The binder covers a largely helical surface of a Dehalogenimonas protein-tyrosine-phosphatase, where a hydrophobic patch is bordered by charged side chains.

Target: MNKILFVCYANMCRSPMAEVLYKANMGRRQDEVQSCGTGAEDGCPASPGSVKAIARYQDNSGRPLSLRNHKSQALNHPLLKWADLVLTTDIGRSHSVRRFAPEEAYKVFTIGEFVGSGDQVPDPVGGTDADYQRCAKQLDDMTKLVASRLNDIENGRFTTEVASV

Starting 89-residue minibinder: MTLEELERRFAEILESDDPETARKALKLLRDYMKEDPQDSDKLRIILEFGAIKLERLMDPDEDDDFTDEELRKMLRGMQEALKEAIEDQ

Modelled complex:
Amino acid sequence: MNKILFVCYANMCRSPMAEVLYKANMGRRQDEVQSCGTGAEDGCPASPGSVKAIARYQDNSGRPLSLRNHKSQALNHPLLKWADLVLTTDIGRSHSVRRFAPEEAYKVFTIGEFVGSGDQVPDPVGGTDADYQRCAKQLDDMTKLVASRLNDIENGRFTTEVASV
Amino acid sequence: MTLEELERRFAEILESDDPETARKALKLLRDYMKEDPQDSDKLRIILEFGAIKLERLMDPDEDDDFTDEELRKMLRGMQEALKEAIEDQ
Repeated sequence: MNKILFVCYANMCRSPMAEVLYKANMGRRQDEVQSCGTGAEDGCPASPGSVKAIARYQDNSGRPLSLRNHKSQALNHPLLKWADLVLTTDIGRSHSVRRFAPEEAYKVFTIGEFVGSGDQVPDPVGGTDADYQRCAKQLDDMTKLVASRLNDIENGRFTTEVASV
Repeated sequence: MTLEELERRFAEILESDDPETARKALKLLRDYMKEDPQDSDKLRIILEFGAIKLERLMDPDEDDDFTDEELRKMLRGMQEALKEAIEDQ
């Protein structure tokens, strides 16, 4: 069981979607999951495009995923201390987290680099419903890979496989 | 090597004023993990993440510009995480 913190800029689109998608995709894992933003204000709702896009996905009980009750939160030291793993949407967010708390940087990765794809998650803000849908689909795929990678690590994957990534 | 010995040697690397600090820390983590130690899941995650991060920092193709100060602060954070994991066992 791990404590996972997803990070984007505003905590209104990408990281809230990643949070709820990971919860839906973690299978038998009982990880705790939160999200925040490097430039977030506390208490903002998820963007309407994100609420709409995420409702196309289901939790383990078959209910549509929801961000209707989401409230944004800013990156802070208690959240970073709480986290076992910090996953950012892009390299810029990783750099912001490192500058904010370099002592936590050893557990900070972009989602893409953690899963070995190198992909970054573009900000859908100002886009169409299709842009939000593409973002949700990308995060759905990526969060499945995060859960798989954590299973591999906990099952004793050795440094040689890590080095080949 | 024991987990306590790993932490002690990690601390020794941090006390040095050696430009090879990242390489030495990575080698120490790799040598420890190669012995397939029976560590908690949390500790294994700390060790694996640390090794991955250090490998990326030493990859010349990675666009990552850690300052020496940031690198040493990160290694201190890892050391504290290792100490906490030892105390929790």

Binder helix 3 lies over target Phe109, Phe114 and Ile153, the following loop meets target Arg98, and helix 4 covers target Pro102, Ala105 and Tyr106. All structures and binding changes are predicted, not measured. Each trial mutates the baseline, the best binder so far.

## Trial 1

E48Q/E70Y replaces two glutamates, one touching target Ile153, the other salt-bridged to target Arg98. Predicted binding is much weaker. Binder Tyr70 still touches Arg98, but binder positions 65 and 70 both lose their salt bridges to it, a likely cost.

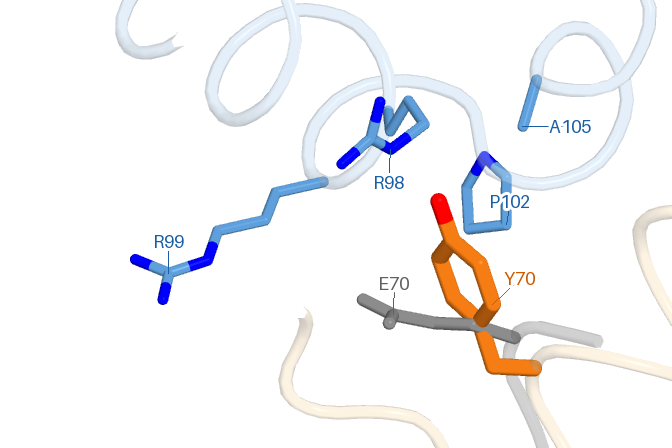
E70Y (old side chain gray, new orange) beside target Arg98 and Pro102 (blue). Dashes in these pictures mark polar contacts in a single prediction; a bond that most other predictions lack is treated as absent in the text.

## Trial 2

R44H/E55V alters an arginine grazing target Ile153 and a glutamate without a steady partner. The pair is predicted to be tolerated and is not kept. Binder His44 hydrogen-bonds to the target Arg157 backbone, perhaps too peripherally to matter.

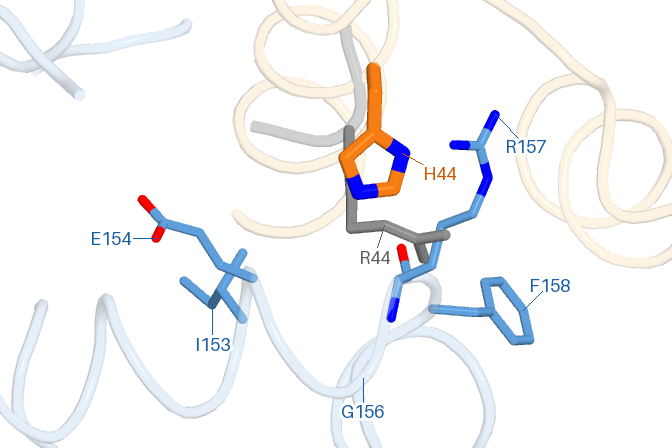
R44H with target Ile153 and Arg157.

## Trial 3

I52V/R56A trims an isoleucine near target Phe109 and removes an arginine paired with target Glu113. Predicted binding is essentially unchanged, and the baseline stays. Binder Val52 rests on Phe109, while the lost salt bridge appears dispensable or compensated.

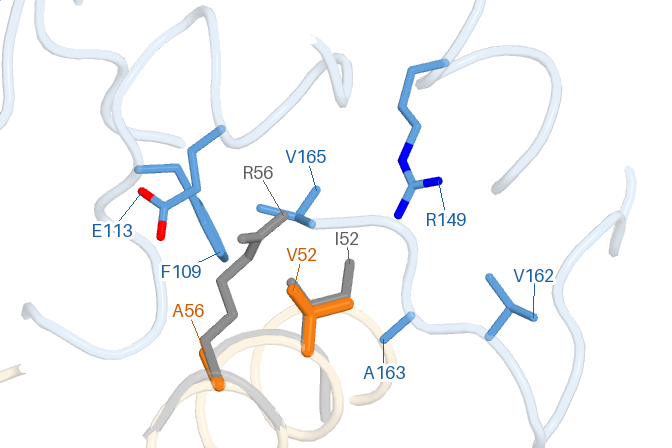
I52V/R56A with target Phe109 and Glu113.

## Trial 4

M33R/M74Y changes one methionine outside the interface and another lying against target Ala105 and Tyr106. The predicted effect is strongly negative. Binder Tyr74 keeps both contacts, but binder Asp65 and Glu70 lose their bridges to target Arg98, suggesting that the bulky ring displaces its neighbours.

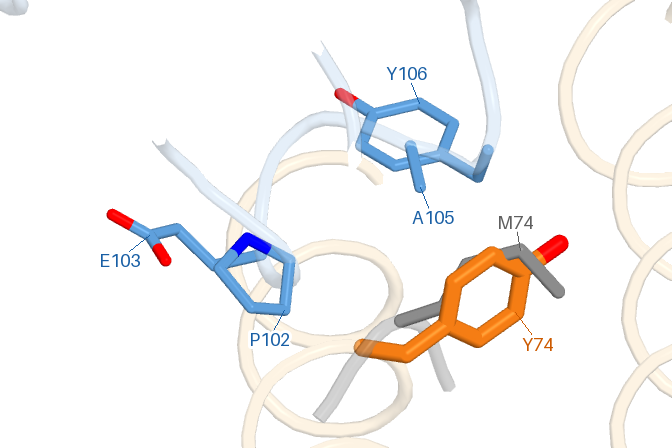
M74Y with target Ala105 and Tyr106.

## Trial 5

E48M/F66Q/E70D/M74Y changes the glutamate touching target Ile153 and three residues covering target Arg98, Pro102, Ala105 and Tyr106. The design scores far below the baseline. No reliable binding arrangement emerges, so contacts cannot explain the decline.

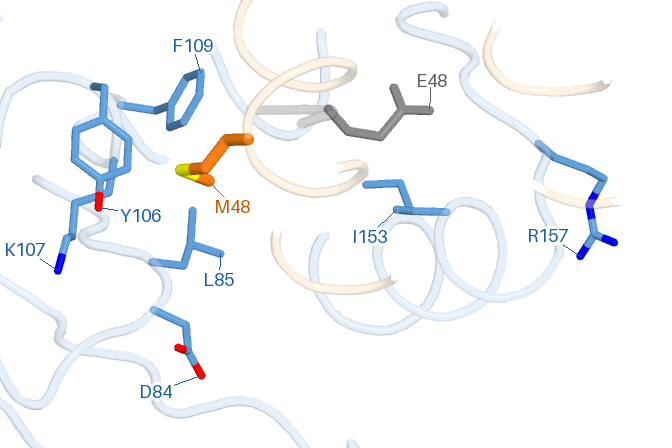
E48M with target Phe109 and Ile153.

## Trial 6

E55M/M74I replaces an unengaged glutamate and the methionine on target Ala105 and Tyr106. It underperforms badly in silico. The binder's placement is uncertain, though branched isoleucine may fit less well than flexible methionine.

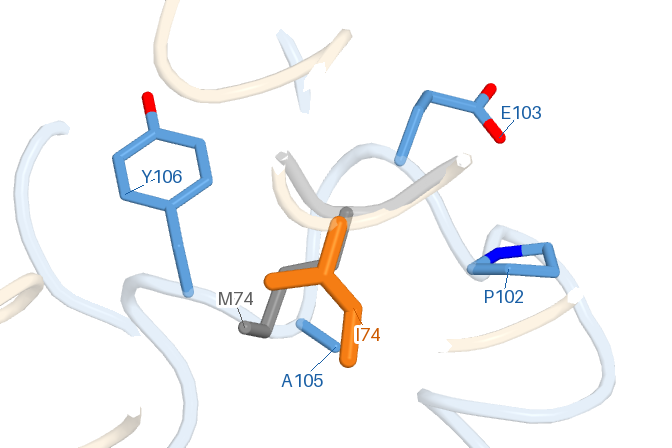
M74I with target Ala105 and Tyr106.

## Trial 7

K53L/G77V replaces a lysine hydrogen-bonded to the target Val108 backbone and a glycine skimming target Glu103 and Tyr106. This is predicted to be severely damaging. Without a dependable model of the complex, a missing hydrogen bond and crowding by valine remain conjectures.

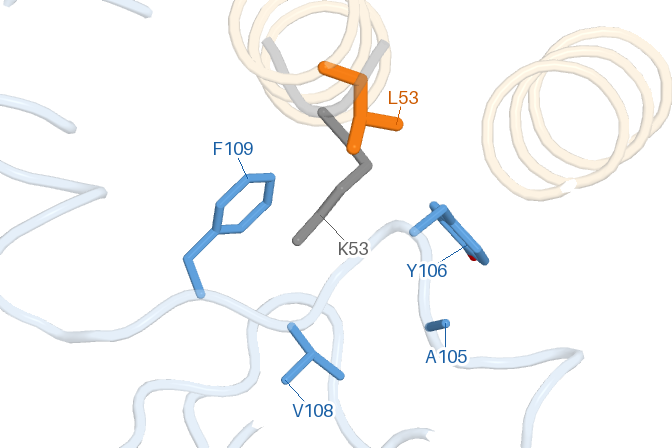
K53L with target Tyr106, Val108 and Phe109.

## Trial 8

R30Q/K73H changes an arginine outside the interface and a lysine resting on target Pro102. The design scores about level with the baseline and is set aside. Binder His73 keeps the proline contact, which apparently needs no lysine.

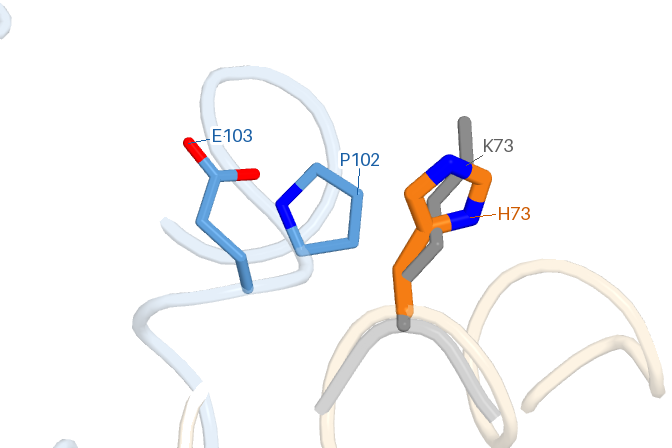
K73H with target Pro102 and Glu103.

## Trial 9

I46T/E48L/I52L/M74V alters isoleucines brushing target Tyr106 and Phe109, the glutamate on target Ile153 and the methionine on target Ala105 and Tyr106. Predicted binding is far weaker. Binder Thr46 and Leu48 add packing, but binder Val74 loses Ala105 and binder Glu70 releases target Arg98 and Pro102. Valine may be too short to support this region.

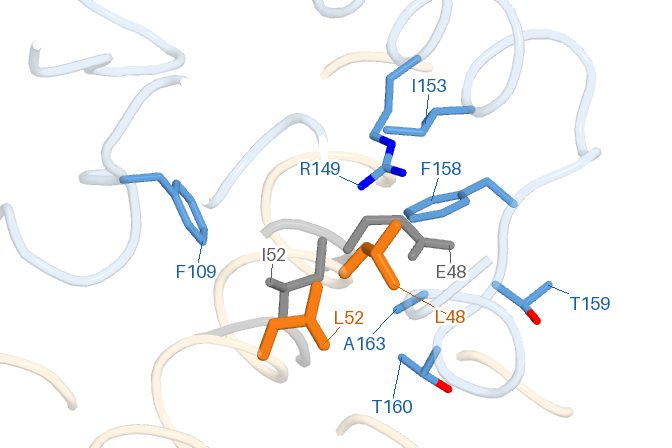
E48L/I52L with target Phe109, Ile153 and Phe158.

## Trial 10

E48D/F49W/D63E/F66H changes two residues touching target Ile153, an unengaged loop aspartate and the phenylalanine on target Arg98 and Ala105. A large negative effect is predicted. Binder Trp49 retains its hydrophobic partners, binder Asp48 switches to target Phe158, and binder His66 hardly reaches Arg98. Poorer loop packing by the more polar ring may contribute.

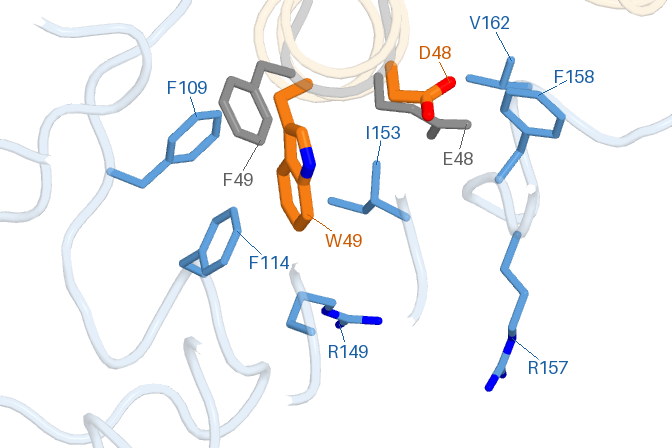
E48D/F49W with target Phe109, Phe114, Ile153 and Phe158.

## Trial 11

L43P/A81R replaces a helix 3 leucine outside the interface and an alanine on target Tyr106. The pair is predicted to be advantageous and enters the baseline. Binder Arg81 keeps Tyr106, reaches target Lys81 and salt-bridges target Glu104, despite the nearby positive charge of target Lys107. The binder shifts, moving its Phe49 off target Phe109 and onto Asp84 and Leu150. Arginine's reach plausibly helps, although proline may also contribute by reshaping the helix.

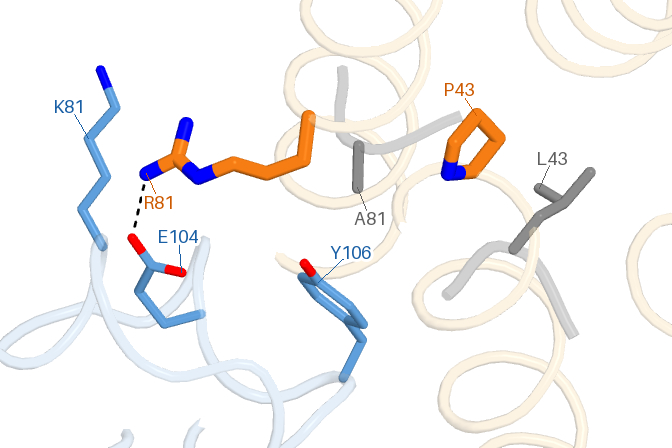
L43P/A81R with target Lys81, Glu104 and Tyr106.

## Trial 12

K34E/D36S/K53Y/D65G changes three residues with little or no target contact, plus the lysine engaging target Tyr106, Val108 and Phe109. The result scores far below the new baseline. Binder Tyr53 moves to target Arg98 and Ala105, and the binder shifts. Losing the backbone hydrogen bond to Val108 probably removes an anchor.

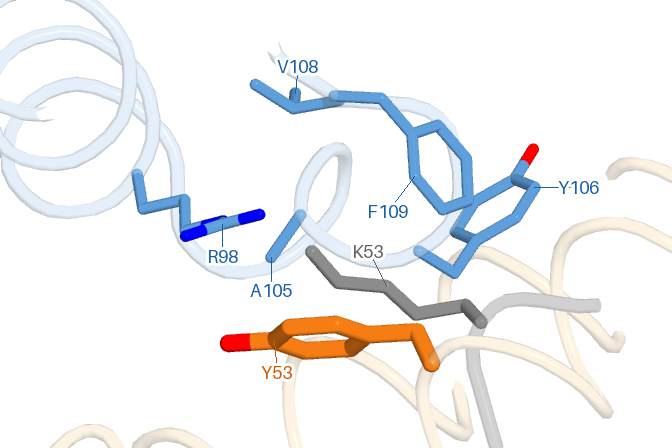
K53Y with target Arg98, Ala105 and Val108.

## Trial 13

I45L/F49L/I52D/M78F alters isoleucines on target Asp84 and Phe109, a phenylalanine on target Asp84, Leu85, Phe114 and Leu150, and a methionine on target Tyr106. The design outperforms the baseline in silico and replaces it.

The binder shifts again. Its Leu49 nestles among target Leu85, Lys107, Phe109 and Phe114, its Asp52 salt-bridges target Arg149, its Leu45 meets target Asn2, and its Phe78 keeps Tyr106. Better hydrophobic fit and the new charge pair may outweigh lost bridges to target Glu104 and Glu113, though no mutation is tested alone.

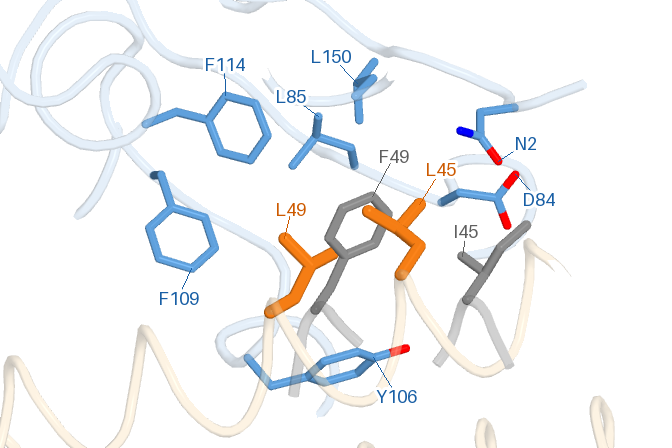
I45L/F49L with target Asn2, Leu85, Phe109 and Phe114.

## Trial 14

R56L/K73A replaces an arginine on target Phe109 and Glu113 and the lysine on target Pro102. The predicted effect is neutral, leaving the baseline in place. Both new side chains preserve the packing, suggesting that neither positive charge is essential.

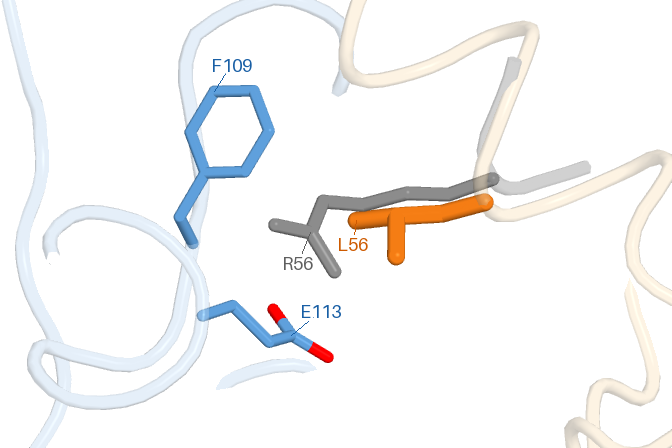
R56L with target Phe109 and Glu113.

## Trial 15

K42Y/R44Y/D52Q/R81Y replaces two basic residues paired with target Asp84, an arginine on target Phe158 and the aspartate paired with target Arg149. The combination is predicted to be highly damaging. Binder Tyr42 and Tyr44 lie against Phe158, and binder Tyr81 hydrogen-bonds to Asp84. These neutral contacts apparently cannot make up for the lost salt bridges.

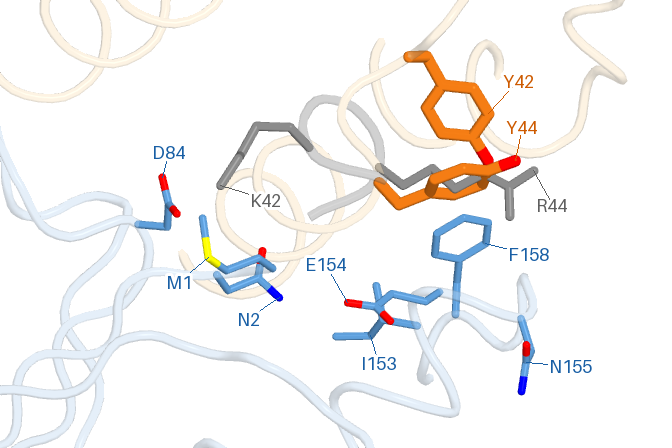
K42Y/R44Y with target Asp84, Ile153 and Phe158.

## What the predictions favor

The best design comes from trial 13 and carries L43P/I45L/F49L/I52D/M78F/A81R. Its complex is confidently modelled, and predicted binding is much stronger than at the start.

Final sequence: MTLEELERRFAEILESDDPETARKALKLLRDYMKEDPQDSDKPRLILELGADKLERLMDPDEDDDFTDEELRKMLRGFQERLKEAIEDQ

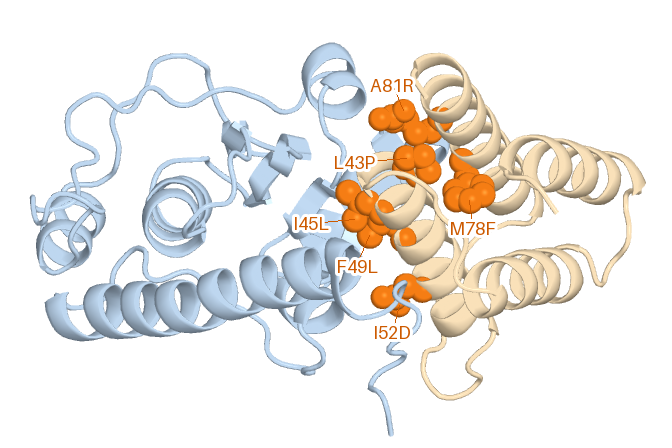
The final complex, with the target pale blue, the binder pale orange and mutated side chains as orange spheres.

Because mutations come in groups, individual preferences are inferred. At the centre, the predictions favor binder Leu49 in the target's Leu85, Phe109 and Phe114 patch, binder Lys53 bonding to the target Val108 backbone, and binder Met74 and a hydrophobic residue at 78 against target Tyr106.

Around the rim they favor complementary charges: binder Lys42 and Arg81 for target Asp84, binder Glu48 and Asp52 for target Arg149, and binder Asp64, Asp65 and Glu70, backed by Phe66, for target Arg98.

Binder positions 56 and 73 appear permissive. The predictions argue against replacing binder Glu48, Lys53, Phe66 or Met74, and against trading the salt bridges to target Asp84, Arg98 and Arg149 for neutral contacts.